Engineer: The target is ATP synthase subunit F from Thermoproteota.

Target sequence: MAARRVVVVADTYTVYAFRLLGVEGYSVNSPREAARVVESLIPREDVGLVLLSAEYFDEAREAVDRFRRARSDAVIARLPTVREPGRPMDVQRELLRALGMG

Starting minibinder: MDLASFLLFIYALALPLLWAVEQVKALVRRARAKGRVSRRLLRLAIAIAEEANEIARRAVKFTGLGDESVERQLEENEEFIEELKRELRRR

Structure prediction before any mutation:
Amino acid sequence: MAARRVVVVADTYTVYAFRLLGVEGYSVNSPREAARVVESLIPREDVGLVLLSAEYFDEAREAVDRFRRARSDAVIARLPTVREPGRPMDVQRELLRALGMG
Amino acid sequence: MDLASFLLFIYALALPLLWAVEQVKALVRRARAKGRVSRRLLRLAIAIAEEANEIARRAVKFTGLGDESVERQLEENEEFIEELKRELRRR
């Protein structure tokens, strides 16, 4: 059976937003907590894509690397931070346009 | 948080999902170039791309913020996925 579920590991607001879209999410508040959740997803054979918040990705790198080694049938990807304080709205729109999305 | 900012936040969640679909396309393209497309590769590519694109479409639909460019991208991704499904059936 091919893995097909998407799981989000991020801050509470991001997780809540993904849950509104029907996506399983795990709210974390630290890199240590993020690492534990990522490792707990390794045996989840139904999971094909893990989106890990960019703010934890580098600090949880050992867990990310372990996931990648254990799950060649899945992808773990960086979830960009879209909630940075003071970021101009026009910059976000330009980034969306540059990616061919707006 | 005001409504406009919240909706833009939800809409922006489509970006990593659309990027994931682009990575699947690149993987399939590389496999085709090497003559190494397998049934397993097709099943995996379909599973990931279809789920990612569906969630991205939900974000666009929920917010009502989709423009012609993003709607075209979602449709192109669906066509890509259908092509893979047809190829899988031929094997």
């Amino acid at each position: 059976m091919a893995a097909r579920r998407v799981v989000v590991v991020a801050d509470t607001y991001t997780v809540y937003a993904f849950r509104l879209l029907g996506v399983e999410g795990y709210s974390v508040n630290s890199p240590r907590e993020a690492a534990r959740v990522v490792e707990s997803l390794i045996p989840r054979e139904d999971v094909g894509l893990v989106l890990l918040s960019a703010e934890y990705f580098d600090e949880a790198r050992e867990a990310v690397d372990r996931f990648r080694r254990a799950r060649s049938d899945a992808v773990i990807a960086r979830l960009p931070t879209v909630r940075e304080p003071g970021r101009p709205m026009d910059v976000q729109r330009e980034l969306l346009r540059a990616l061919g999305m707006g | 948080m005001d409504l406009a900012s919240f909706l833009l936040f939800i809409y922006a969640l489509a970006l990593p999902l659309l990027w994931a679909v682009e990575q699947v396309k690149a993987l399939v393209r590389r496999a085709r170039a090497k003559g190494r497309v397998s049934r397993r590769l097709l099943r995996l590519a379909i599973a990931i791309a279809e789920e990612a694109n569906e969630i991205a479409r939900r974000a666009v639909k929920f917010t009502g913020l989709g423009d012609e460019s993003v709607e075209r991208q979602l449709e192109e991704n669906e066509e890509f996925i259908e092509e893979l499904k047809r190829e899988l059936r031929r094997r």

Analyst: The structures are computed, so every effect on binding is a prediction, not a measurement.

Engineer: What do I10N and A12G do to the binder's first helix?

Analyst: The design ranks far worse, with no reliable placement on the target. Ile10 rests against target Ala17 and Leu21 in the starting design, while Ala12 only grazes target Val82. Asparagine may suit that hydrophobic patch poorly, and glycine may loosen the helix, but their effects can't be separated.

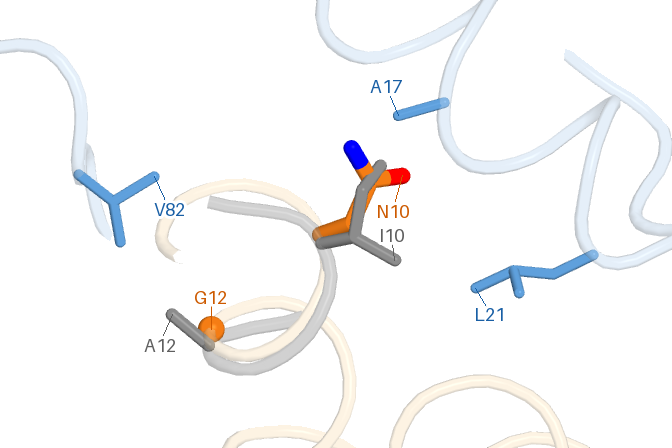
I10N and A12G overlaid on the earlier pose near target Ala17, Leu21 and Val82, with old side chains gray, new ones orange and target residues blue. Throughout, dashed lines are the polar contacts of just the one model drawn; the text goes by what most predictions agree on, which may be fewer bonds.

Engineer: What about F9L?

Analyst: It ranks worse. The binder's Phe9 lies against target Tyr13, Thr14, Ala17 and Val82. Leucine loses Thr14 and only brushes the others, which suggests this surface needs the ring's breadth.

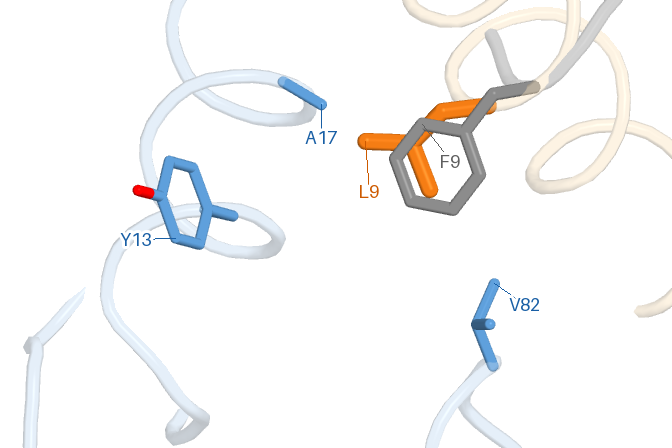
F9L near target Tyr13, Ala17 and Val82, with the old binder overlaid on the new pose.

Engineer: And L13Y, one turn along?

Analyst: That ranks worse too. Tyrosine keeps leucine's contacts with target Ala17 and Phe18, reaches Leu79 and Thr81, and hydrogen-bonds to Thr14 and the Val82 backbone. These gains don't explain the decline, though fitting the larger ring may carry a cost.

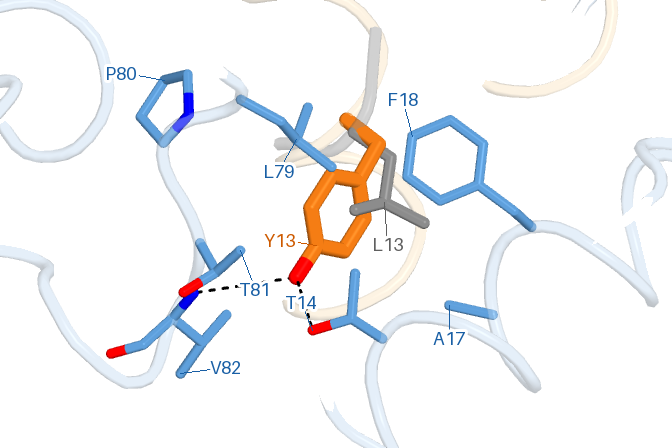
L13Y among target Thr14, Ala17, Phe18 and Leu79 through Val82.

Engineer: How do L18R and L44K fare together?

Analyst: Worse than the parent, which is still the starting design. Binder position 18 has no lasting target contact either way. On the second helix, Lys44 forms a salt bridge with target Asp73, which leucine only skims. However, the binder shifts, and its Arg58 stops leaning on target Leu21. That rearrangement may outweigh the new charge pair.

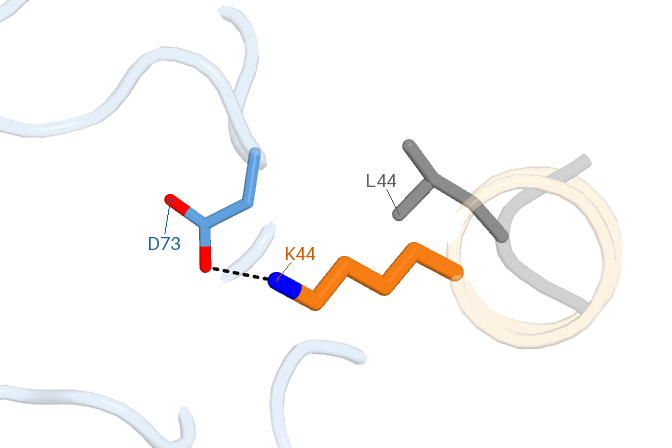
L44K beside target Asp73.

Engineer: What happens with R30L, on the first helix?

Analyst: The design ranks better and becomes the parent. Arginine has no persistent target contact, and leucine just reaches target Gln92. Elsewhere, binder Pro16 meets target Met89, and binder Gln23 hydrogen-bonds to that methionine's backbone. The benefit may come indirectly, from how the helix settles.

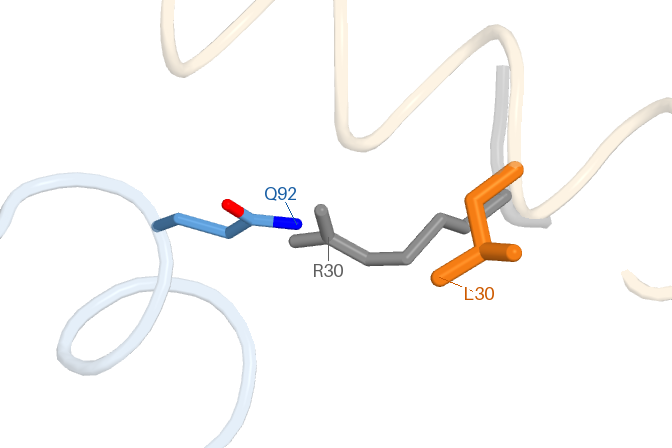
R30L near target Gln92, with the old binder overlaid on the new pose.

Engineer: What does P16F do?

Analyst: It ranks worse. Proline nestles against target Pro80 and Met89, whereas phenylalanine meets Leu79 and Pro80, and binder Gln23 loses its backbone hydrogen bond. Proline usually disfavors a helix, but here its compact shape seems to suit the target's loop.

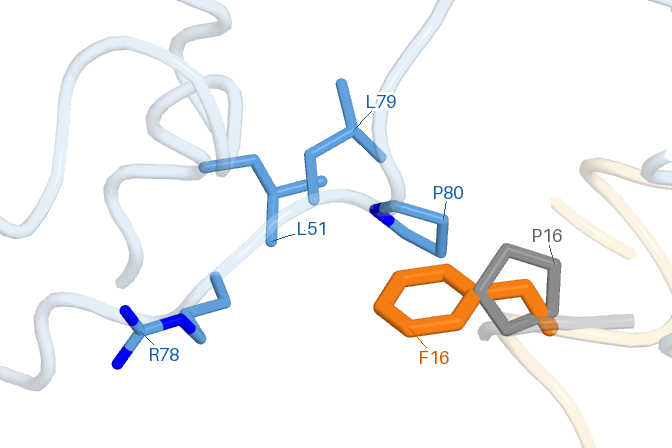
P16F near target Leu51, Arg78, Leu79 and Pro80, with the old binder overlaid on the new pose.

Engineer: And R40K with A47D, on the second helix?

Analyst: The ranking is about level, so the parent stays. Lysine retains arginine's contact with target Leu99 and its hydrogen bond to the Ala98 backbone, but drops the one to Ser72. Asp47 lies against target Arg4, where alanine only grazes Ala3. The mutations may be individually minor or may cancel.

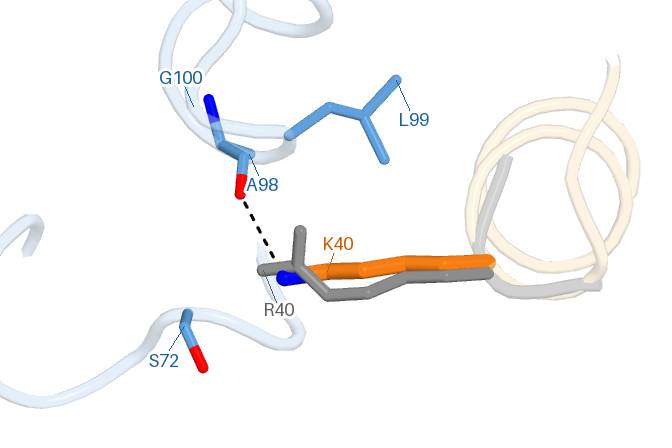
R40K near target Ser72, Ala98, Leu99 and Gly100.

Engineer: Suppose A47D is paired with P16F.

Analyst: That pair ranks worse. Asp47 forms a salt bridge with target Arg4, but Phe16 again gives up target Met89, and binder Gln23 loses the same hydrogen bond. Since P16F also ranks worse alone, it is the likelier cause.

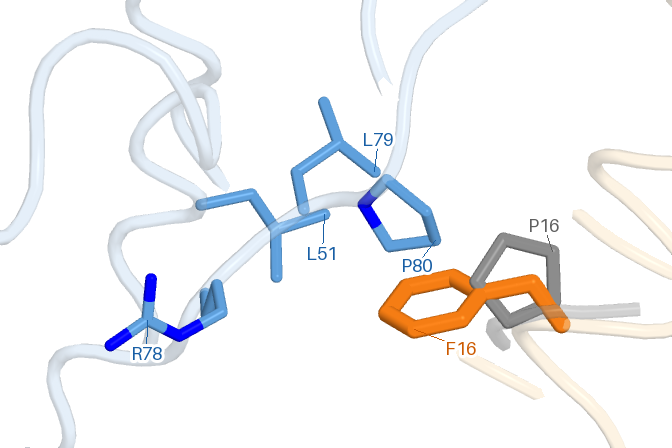
P16F near target Leu51, Arg78, Leu79 and Pro80, with the old binder overlaid on the new pose.

Engineer: What about A20I and L27V, on the first helix?

Analyst: Together they rank better, and both carry forward. Ala20 sits against target Val91, while isoleucine lightly touches Val91, Leu49 and Leu51. Val27 keeps target Gln92 and Leu95, loosening its hold on Leu96. Binder Gln23 trades its hydrogen bond to the target's Met89 backbone for one to Gln92. Redistributing hydrophobic bulk may improve the fit, but neither mutation is tested alone.

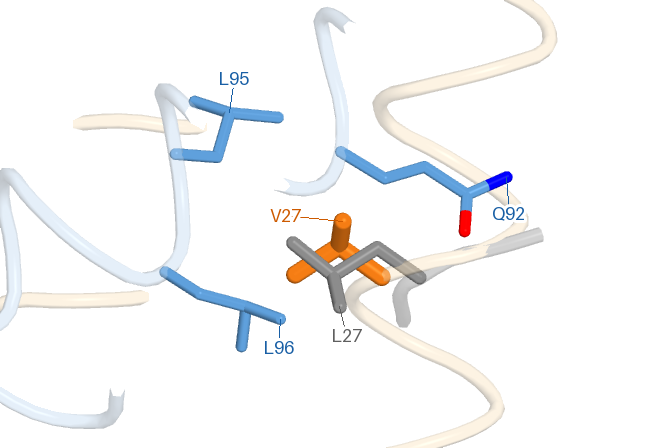
L27V beside target Gln92, Leu95 and Leu96.

Engineer: How does the combination of L13Q, A47D and E51S do?

Analyst: It ranks better, giving a new parent. Gln13 keeps target Phe18 but lets go of Ala17. Asp47 meets target Ala3 and Arg4, making both a salt bridge and a backbone hydrogen bond with the arginine. Ser51 only skims target Ala3, Arg4 and Val6, where glutamate presses on Val6. A smaller, uncharged neighbor might help Asp47 settle, though no single mutation can take the credit.

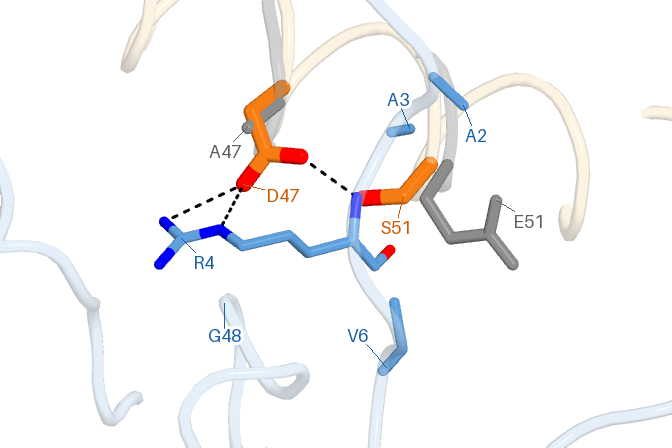
A47D and E51S near target Ala2, Ala3, Arg4, Val6 and Gly48.

Engineer: And E50D, close by?

Analyst: The ranking is essentially unchanged, and Glu50 stays. The shorter aspartate loses glutamate's contact with target Ala3, so that contact appears dispensable.

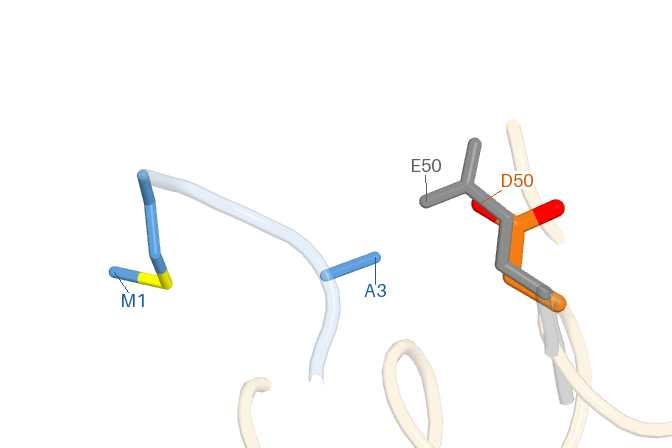
E50D near target Met1 and Ala3.

Engineer: What comes of L17A with E50A?

Analyst: A worse ranking. The alanines give up Leu17's light contact with target Phe18 and Leu51, and Glu50's with target Ala3. Binder Ile55 also loses target Leu21. Since E50D sheds Ala3 harmlessly, L17A is the stronger suspect, although removing the charge at position 50 could matter too.

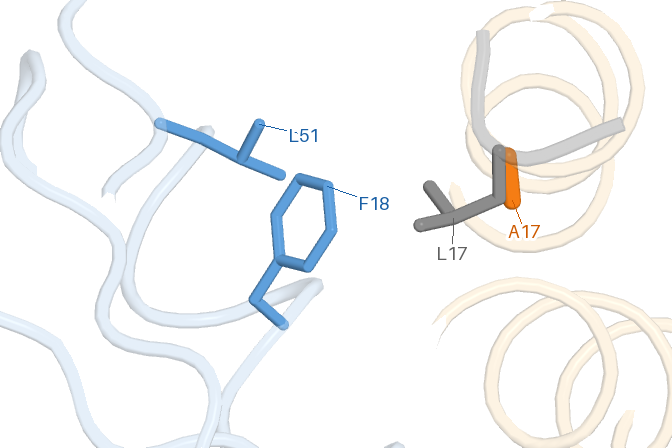
L17A near target Phe18 and Leu51.

Engineer: What about F9A, D47G and R58V?

Analyst: This trial ranks far worse. Of Phe9's target partners, alanine retains only Tyr13. Gly47 loses the target entirely, including the Arg4 salt bridge. Val58 still touches target Leu21 but cannot make arginine's hydrogen bond to its backbone. Any of these losses could contribute, and the first echoes F9L.

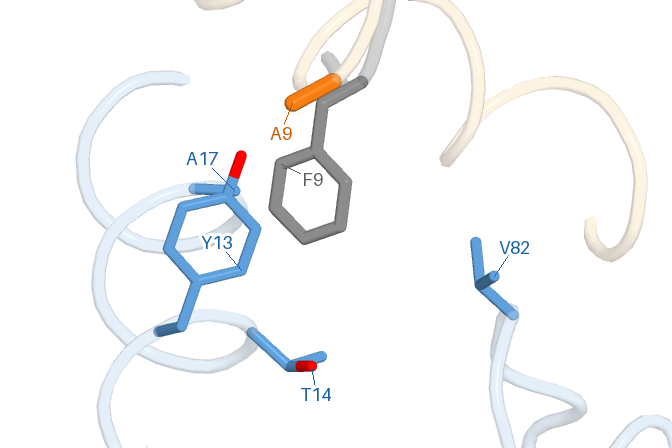
F9A near target Tyr13, Thr14, Ala17 and Val82.

Engineer: And Q13T with S51I?

Analyst: They rank worse than the parent. Threonine touches target Phe18 as glutamine does, and isoleucine sits more firmly than serine on target Val6. Yet binder Asp47 loses its backbone hydrogen bond, Phe9 loses target Thr14, and Ile55 loses target Phe18. The branched replacements may be disturbing their neighbors.

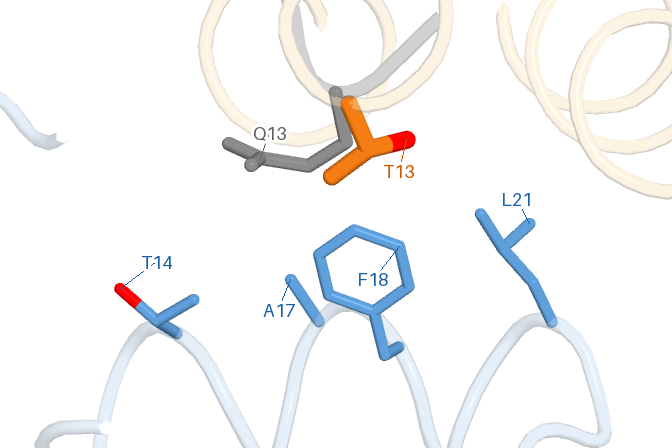
Q13T near target Thr14, Ala17, Phe18 and Leu21.

Engineer: How about S51A and I55T?

Analyst: The result ranks worse. Alanine, like serine, makes only glancing contact with the target. Ile55 spans target Val6, Phe18, Leu21 and Val23, while threonine keeps only Phe18. A smaller, polar side chain probably covers this hydrophobic patch poorly, but binder Asp47 also loses its backbone hydrogen bond, and S51A may share responsibility.

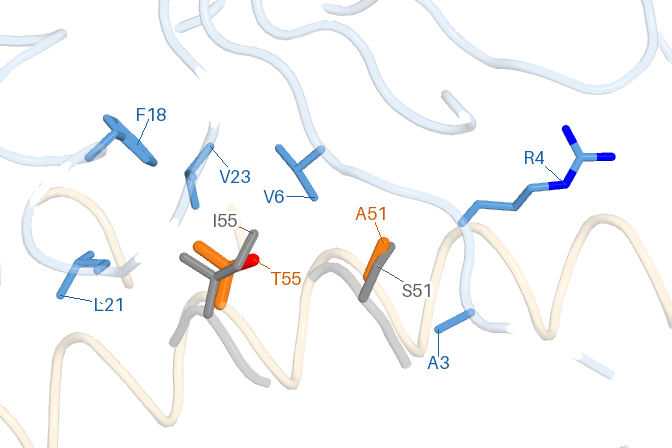
I55T and S51A near target Ala3, Arg4, Val6, Phe18, Leu21 and Val23.

Engineer: What does L17F do?

Analyst: It ranks worse. Phenylalanine makes fuller contact than leucine with target Phe18 and Leu51, but binder Phe9 loses target Thr14, and Ile55 loses target Leu21. Taken with the alanine trial, this suggests a medium-sized side chain fits best.

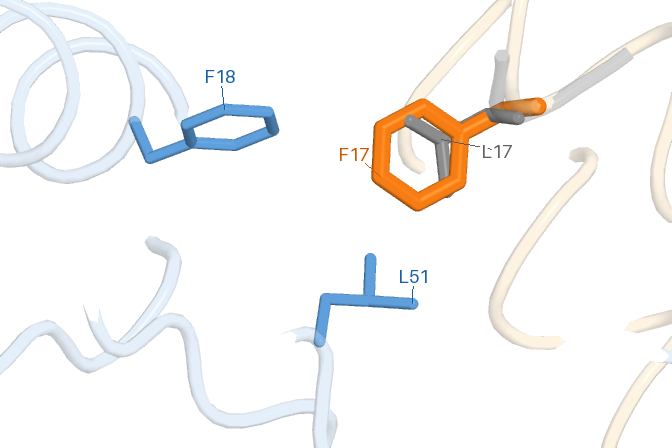
L17F beside target Phe18 and Leu51.

Engineer: And V27T?

Analyst: It ranks about the same, so valine stays. Threonine has a similar shape and still meets target Leu95 and Leu96. It loses target Gln92, which gains a hydrogen bond to the backbone of binder Ala26. Some polarity seems tolerable here.

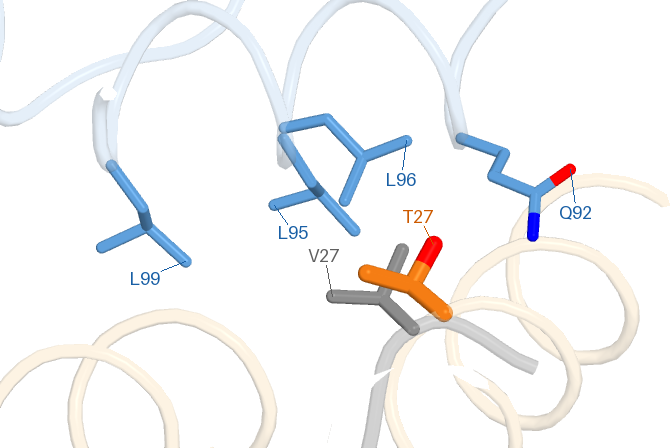
V27T near target Gln92, Leu95, Leu96 and Leu99.

Engineer: Which design comes out best overall?

Analyst: The one carrying L13Q, A20I, L27V, R30L, A47D and E51S. It ranks far better than the start, with a confidently predicted interface.

Final sequence: MDLASFLLFIYAQALPLLWIVEQVKAVVRLARAKGRVSRRLLRLAIDIAESANEIARRAVKFTGLGDESVERQLEENEEFIEELKRELRRR

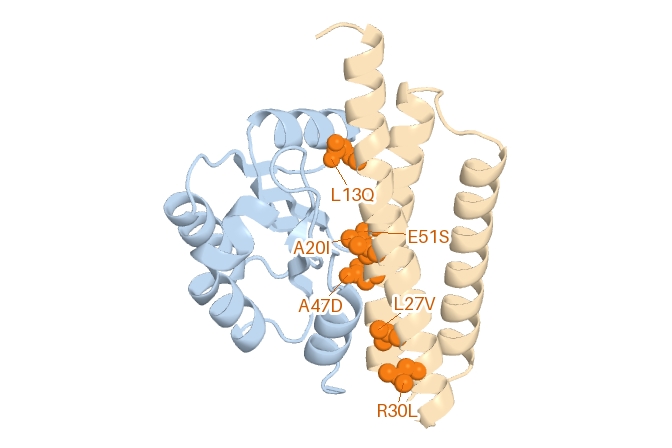
The final complex, with the target pale blue, the binder pale orange and side chains that differ from the start as orange spheres.

Engineer: So what does this target want from a binder?

Analyst: The predictions favor hydrophobic coverage of two target helices. Against the one running from Tyr13 to Leu21, the binder places a broad aromatic ring at position 9 and aliphatic side chains at 10 and 55. Along the one from Val91 to Leu99, it uses Ile20, Val24, Val27, Leu30, Leu41 and Leu44. Compact Pro16 and medium-sized Leu17 are preferred to phenylalanine.

Polar contacts complete the modeled interface: binder Asp47 pairs with target Arg4, binder Gln23 with target Gln92, and binder Arg40 and Arg58 with the target backbone. Gln13 and small Ser51 are favored alongside Asp47, though only as a group, while positions 27 and 50 tolerate conservative swaps.

The predictions argue against shrinking Phe9 or adding aromatic bulk at 13, 16 or 17. With less certainty, they also disfavor polar replacements for Ile10 and Ile55. An extra contact or salt bridge doesn't by itself improve predicted binding, especially when neighboring contacts are lost.